Biochemist: The target is a thioredoxin family protein from an unclassified Methyloversatilis.

Its sequence is: MAKEWTVFVLCAEWCGVCRAFQPACQSFVQANPEVGLYWIDIEDEADRLGSLEVETFPTIAIARGADPVFFGPMKPDMRQIESLMNARQDKAWCSEEGGQWVRALMEAFTRSDDGKC

The starting minibinder is: NEEFSEKEIEEMVEKLIEMLKRLIKKGKADEEIIMKIWLIMRRLTRNSPSLRKKVRKFMKKILFQ

The predicted pose of the binder on its target:
Amino acid sequence: MAKEWTVFVLCAEWCGVCRAFQPACQSFVQANPEVGLYWIDIEDEADRLGSLEVETFPTIAIARGADPVFFGPMKPDMRQIESLMNARQDKAWCSEEGGQWVRALMEAFTRSDDGKC
Amino acid sequence: NEEFSEKEIEEMVEKLIEMLKRLIKKGKADEEIIMKIWLIMRRLTRNSPSLRKKVRKFMKKILFQ
Repeated sequence: MAKEWTVFVLCAEWCGVCRAFQPACQSFVQANPEVGLYWIDIEDEADRLGSLEVETFPTIAIARGADPVFFGPMKPDMRQIESLMNARQDKAWCSEEGGQWVRALMEAFTRSDDGKC
Repeated sequence: NEEFSEKEIEEMVEKLIEMLKRLIKKGKADEEIIMKIWLIMRRLTRNSPSLRKKVRKFMKKILFQ
């Protein structure tokens, strides 16, 4: 089933901030069934990420349906993600390049034959 | 920069790994320093899957030192 919201958390397992954030992500998804969340180690998933690179951890990508909403660095705090989901959606918080990365992540991780639950 | 050979990049990566090992041993490698060194290695190895695997293996080990 397609989720109303998709969140990608771009991290690396060696990053302590990222590891500390992971339980909050898991709890959030369990409490919010309309959200699909993907915690991605960018070193582990290199073959699926193409040329995507990040400058810091965590880097967050958010889509509503198929539409990019956000791409960029963010504090490891689900409240900021919740705030973006609760805000008006007629303005994306990303550059055109960031939006293209959100769409690429959707293609790589949420295709119907790969991402079905 | 983009003119470095694969062997030169490998040598630079090995020196950066050794630097990070020394900083960790001395207790001077906070997350900001680790991230900066990792970003340098990430950029150097952008065209070398083998060196990226080497860096990935090293970075995983710092969790258990």

Structural biologist: All the structures and binding effects we discuss are computed predictions, not laboratory measurements.

Biochemist: The first step edits the binder with W38Y/L63F. What happens?

Structural biologist: In the starting design, our initial template, W38 on helix 2 lies against target W14, I42, E43 and F57 and hydrogen-bonds to E43. L63 on helix 3 touches target E13, W14 and R19. Predicted affinity falls, and the variant has no reliable placement. Tyrosine may fill the tryptophan's site poorly, though this step doesn't separate the edits.

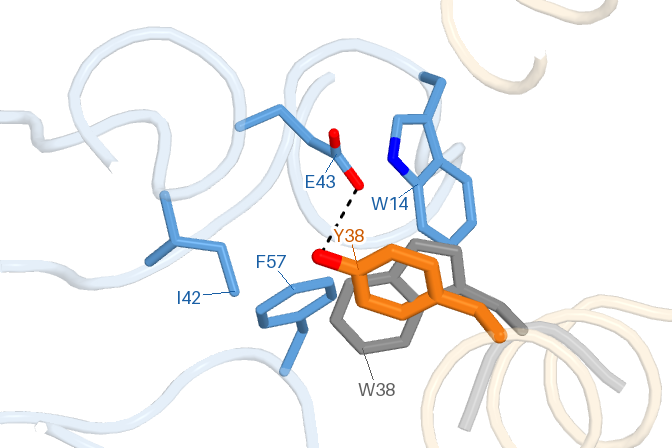
W38Y beside target W14, I42, E43 and F57, with the old side chain gray, the new one orange and target residues blue. The close-ups each come from a single predicted structure, whose polar contacts are dashed; the text counts only contacts that most of the models share.

Biochemist: What about M35F/R42K?

Structural biologist: Both are on helix 2, where M35 contacts target W14, T56 and F57, and R42 forms a salt bridge with target E53. The calculation strongly disfavors the pair and yields no trustworthy complex. Perhaps a rigid ring cannot fit where flexible methionine does, but the lysine could also contribute.

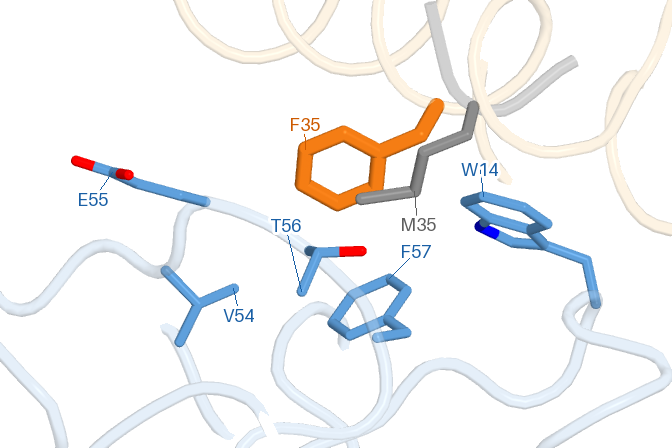
M35F with target W14, T56 and F57.

Biochemist: And R43E/K60R?

Structural biologist: Binder R43 pairs with target E55, and binder K60 with target E13 and D44. Predicted affinity is far lower, with no dependable binding geometry. I suspect the charge reversal, which would place a glutamate against an acidic target loop.

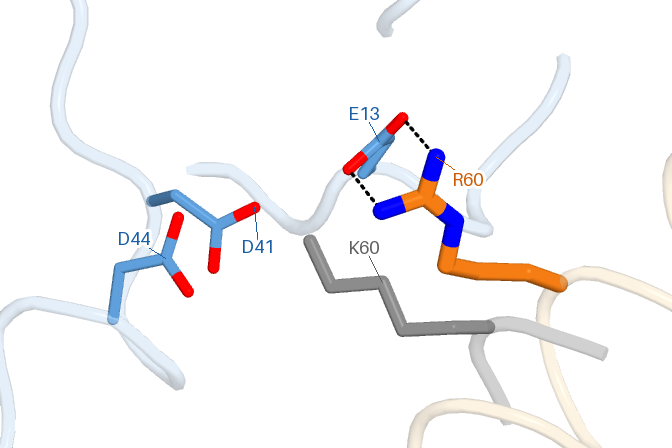
K60R near target E13, D41 and D44.

Biochemist: How does R42Y/V55K/I62V fare?

Structural biologist: R42 bridges to target E53. On helix 3, V55 only grazes target E43, and I62 makes no lasting contact. The step is predicted to be deleterious. Y42 rests on target I42, K55 pairs with target E43, and binder R46 reaches target E53 and the backbone of G50 and L52. Binder positions 42 and 52 lose their bridges to target E53, but the contacts don't clearly explain the result.

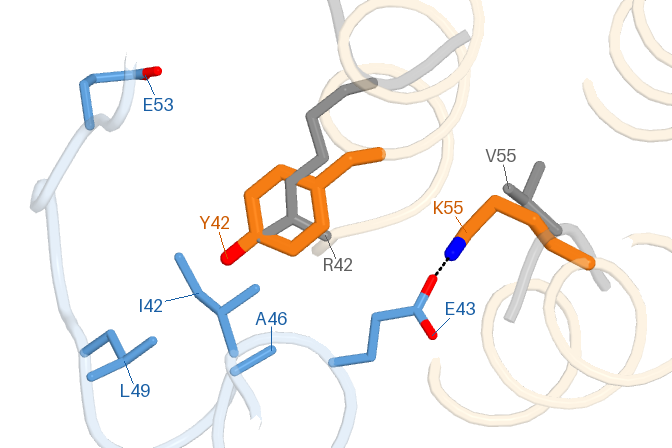
R42Y/V55K among target I42, E43, A46 and E53.

Biochemist: What does L39F/R52H/L63S do?

Structural biologist: L39 leans on target E55, R52 pairs with target E53, and L63 covers target E13, W14 and R19. Predicted affinity falls sharply, and the binder's position becomes uncertain. Serine offers little nonpolar surface, histidine is mostly uncharged, and phenylalanine may crowd the loop; any of these could matter.

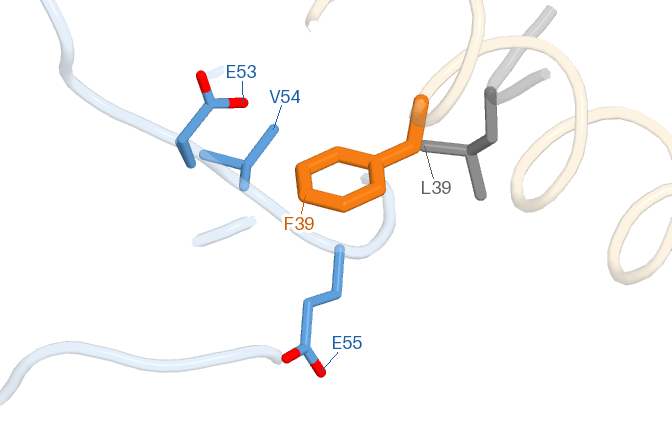
L39F next to target E53, V54 and E55.

Biochemist: And E31K/K60R?

Structural biologist: E31, on helix 2, accepts hydrogen bonds from the backbone of target G16 and V17, while K60 bridges to target E13 and D44. Predicted affinity is lower. K31 simply touches target V17, whereas R60 keeps its bridges and adds target D41. The likelier cost is at position 31, since lysine cannot accept those hydrogen bonds.

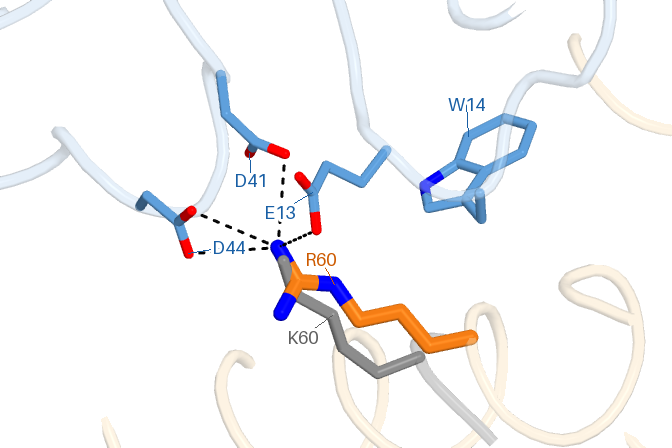
K60R with target E13, W14, D41 and D44.

Biochemist: What comes of R42W/R56K/F64L?

Structural biologist: R42 pairs with target E53. On helix 3, R56 touches target E43 and bridges to D44, while F64 has no stable partner. Predicted affinity rises, and this becomes the template. W42 lies across target I42, E43 and A46, K56 preserves the arginine's contacts, and L64 meets target E13. Binder R43 gains target E53 and the V54 backbone, as binder R52 releases E53. The broad indole plausibly buries more nonpolar surface, though no edit is isolated.

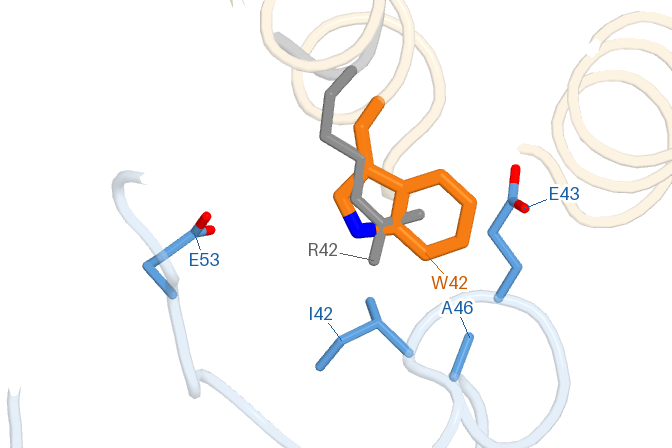
R42W beside target I42, E43, A46 and E53.

Biochemist: On that template, what about E14N/K36I/L63F?

Structural biologist: E14 on helix 1 and K36 on helix 2 don't consistently reach the target, and L63 now touches just target W14. The step is predicted to be about neutral, so the template stays. N14 and I36 remain unengaged, and F63 also meets target W14, suggesting that either hydrophobic side chain serves there.

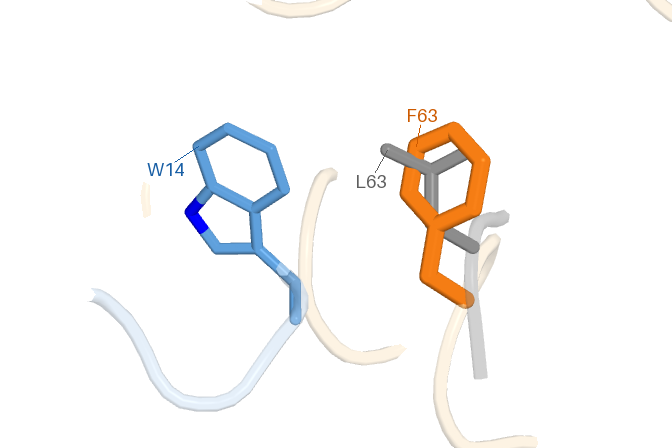
L63F against target W14.

Biochemist: And E31D/W38D/K60R?

Structural biologist: Here E31 only brushes target C15, G16 and V17, W38 occupies its site around target W14 and F57, and K60 pairs with target E13. Predicted affinity is much lower, and no convincing bound arrangement emerges. Aspartate at 38 would remove a large nonpolar surface and put negative charge near target E43, making it my main suspect.

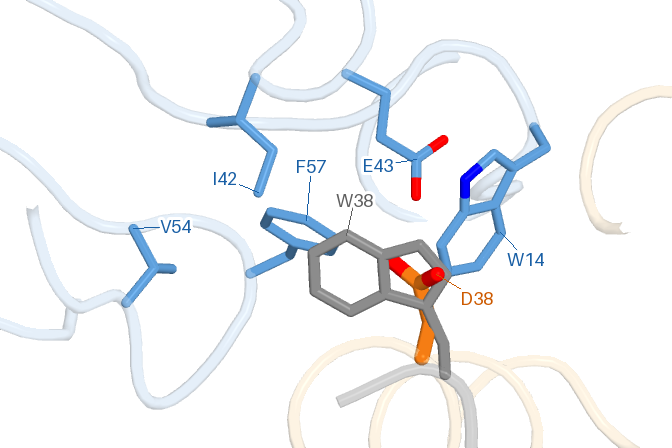
W38D among target W14, I42, E43 and F57.

Biochemist: How about L39Y/L64A?

Structural biologist: L39 contacts target E55, and L64 contacts target E13. This pair is disfavored by the calculation. Y39 touches target V54 and E55, but A64 loses contact. Binder W42 also slips off target I42 and A46, and binder R43 loses its bond to the target V54 backbone. The bulky tyrosine may displace its neighbors, while alanine seems too short to reach.

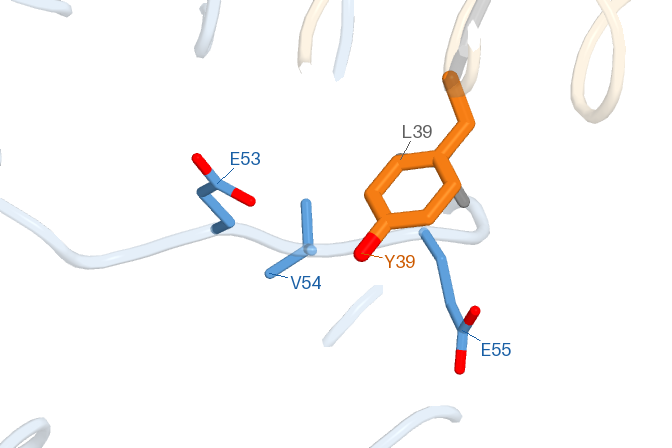
L39Y alongside target E53, V54 and E55.

Biochemist: What happens with E31H/K53E?

Structural biologist: E31 has only that glancing contact with target C15, G16 and V17, and K53 on helix 3 has no regular partner. The step is predicted to be beneficial, and both edits enter the template. H31 settles against target V17 and F57 and hydrogen-bonds to the F57 backbone. The binder's new E53 stays unengaged, so histidine is the likelier contributor, though a charge effect remains possible.

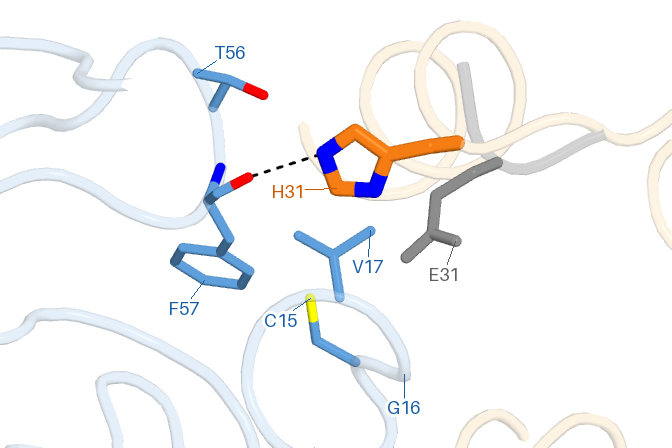
E31H near target C15, G16, V17 and F57.

Biochemist: And K57D/L63F?

Structural biologist: K57 on helix 3 makes no persistent contact, and L63 sits on target W14. Predicted affinity is essentially unchanged, so neither edit is kept. D57 finds no partner and F63 stays on target W14. Binder M35 loses target W14 and binder W42 loses target I42, apparently at little net cost.

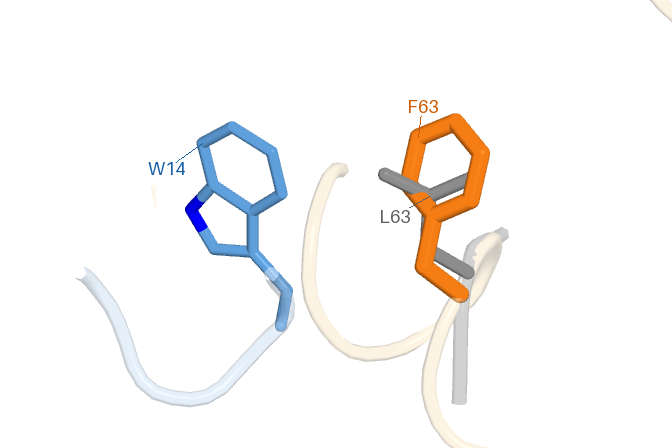
L63F next to target W14.

Biochemist: What about H31F/W38M/R43I?

Structural biologist: Each original side chain makes a hydrogen bond: H31 to the target F57 backbone, W38 to target E43 amid its nonpolar contacts, and R43 to the target V54 backbone. Predicted affinity falls steeply, leaving no credible model of the complex. None of the replacements can donate such a bond, which may be part of the reason.

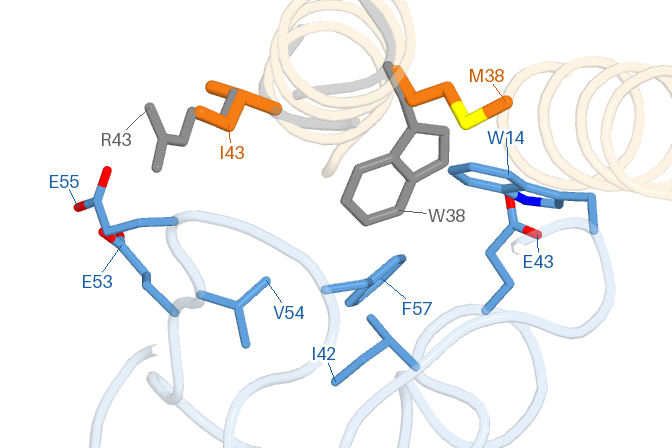
W38M/R43I overlaid on the earlier design's pose, with target W14, E43, V54 and F57.

Biochemist: How does E2P/L39V/L63F do?

Structural biologist: E2 is in a loop with no sustained target contact, L39 touches target V54 and E55, and L63 touches target W14. Predicted affinity is higher, making this the template. P2 remains unengaged, V39 keeps target E55, and F63 keeps target W14. Binder W38 gains target V54, and binder R43 bridges to target E55. Meanwhile H31, M35 and W42 stop resting on target F57, W14 and I42, respectively. Since L63F appears in neutral steps too, I suspect valine lets the target loop nestle closer, though proline could also help.

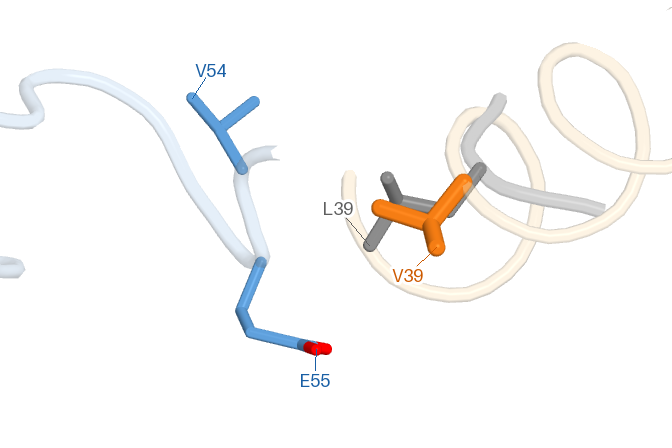
L39V beside target V54 and E55.

Biochemist: And W38V/K60Y?

Structural biologist: W38 now contacts target W14, I42, E43, V54 and F57, while K60 bridges to target E13 and D44 and touches W14. The combination is predicted to be strongly deleterious, and the binder cannot be placed with confidence. Valine probably leaves a cavity, and neutral tyrosine cannot replace the salt bridges.

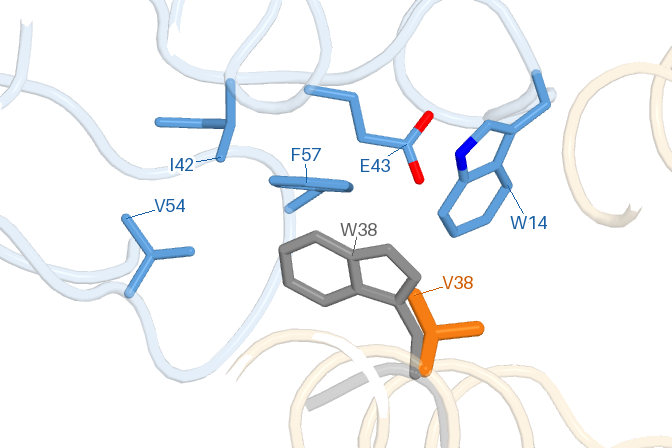
W38V superimposed on the earlier design's pose, with target W14, I42, E43, V54 and F57.

Biochemist: What does V13I/I33V change?

Structural biologist: Neither V13 on helix 1 nor I33 on helix 2 steadily touches the target. Predicted affinity holds about level, and the template is retained. The new residues also stay off the interface, although binder W42 regains target I42. Such conservative swaps presumably disturb little.

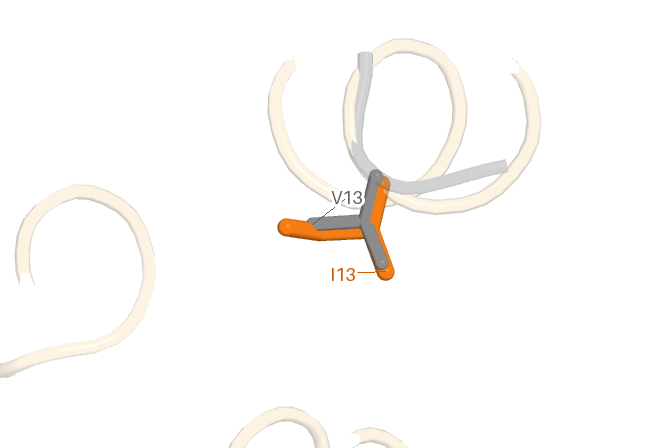
V13I, with no target residue near enough to draw.

Biochemist: And M35Q/W42F/L64R?

Structural biologist: M35 rests on target T56 and F57, W42 on target E43, and L64 on target E13, W14 and R19. The step is heavily disfavored by the calculation. Q35 touches target T56 and hydrogen-bonds to the F57 backbone, while binder H31 loses its bond there. F42 meets target I42 and A46. R64 pairs with target E13 but approaches the positively charged target R19. Repulsion and lost nonpolar contact at 35 may outweigh the gains, which include new contacts from binder R46 and R52.

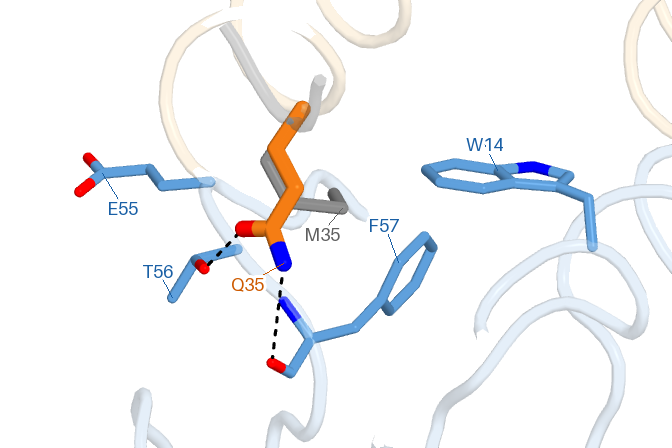
M35Q with target W14, E55, T56 and F57.

Biochemist: What about H31G/M35L?

Structural biologist: H31 touches target V17 and bonds to the F57 backbone, and M35 lies against target T56 and F57. Predicted affinity falls. L35 keeps methionine's partners, but G31 loses contact. Binder W38 loses target V54, although binder R43 and R52 gain contacts with target E55 and E53, respectively. Glycine is the likelier cause, since it removes the imidazole and tends to destabilize helices.

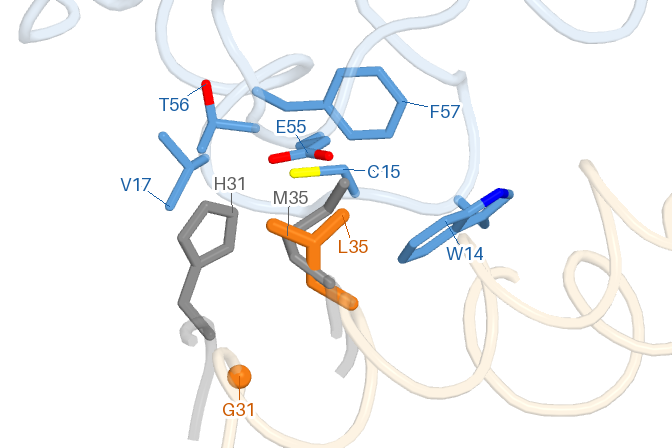
H31G/M35L among target W14, V17, T56 and F57.

Biochemist: Which design is best overall?

Structural biologist: It is the template carrying E2P/E31H/L39V/R42W/K53E/R56K/L63F/F64L. Its predicted affinity is far higher than the starting design's, and its interface is modelled with confidence.

Its sequence is: NPEFSEKEIEEMVEKLIEMLKRLIKKGKADHEIIMKIWVIMWRLTRNSPSLREKVKKFMKKIFLQ

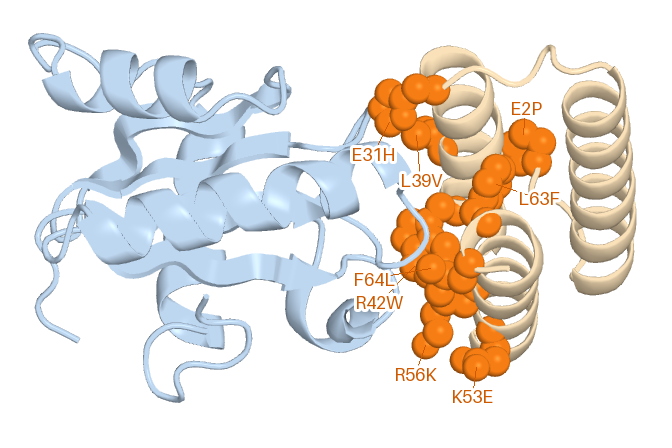
The final complex, with the target pale blue, the binder pale orange and side chains that differ from the start as orange spheres.

Biochemist: So what does this target want from a binder?

Structural biologist: The predictions favor a nonpolar center with positive charges around it, although the edits come in groups, so individual preferences are inferences. At the center is binder W38, spanning target W14, I42, V54 and F57 and hydrogen-bonding to E43; every step replacing it is disfavored. Hydrophobic binder residues I34, M59, F63 and L64 surround target W14, with leucine also serving at 63, and flexible M35 covers target T56 and F57.

Nearby, the favored binder has histidine at 31 to bond to the target F57 backbone, a compact valine at 39 against target E55, and tryptophan at 42 against target E43. Basic side chains meet the acidic rim: binder R43 with target E53 and E55, K56 with target D44, and K60 with target E13 and D44.

The calculations argue against shrinking W38, putting aromatic rings at 35 or 39, or removing the positive charge at 43. They also suggest avoiding glycine or lysine at 31, and polar replacements at 35, 63 or 64, including a positive charge close to target R19.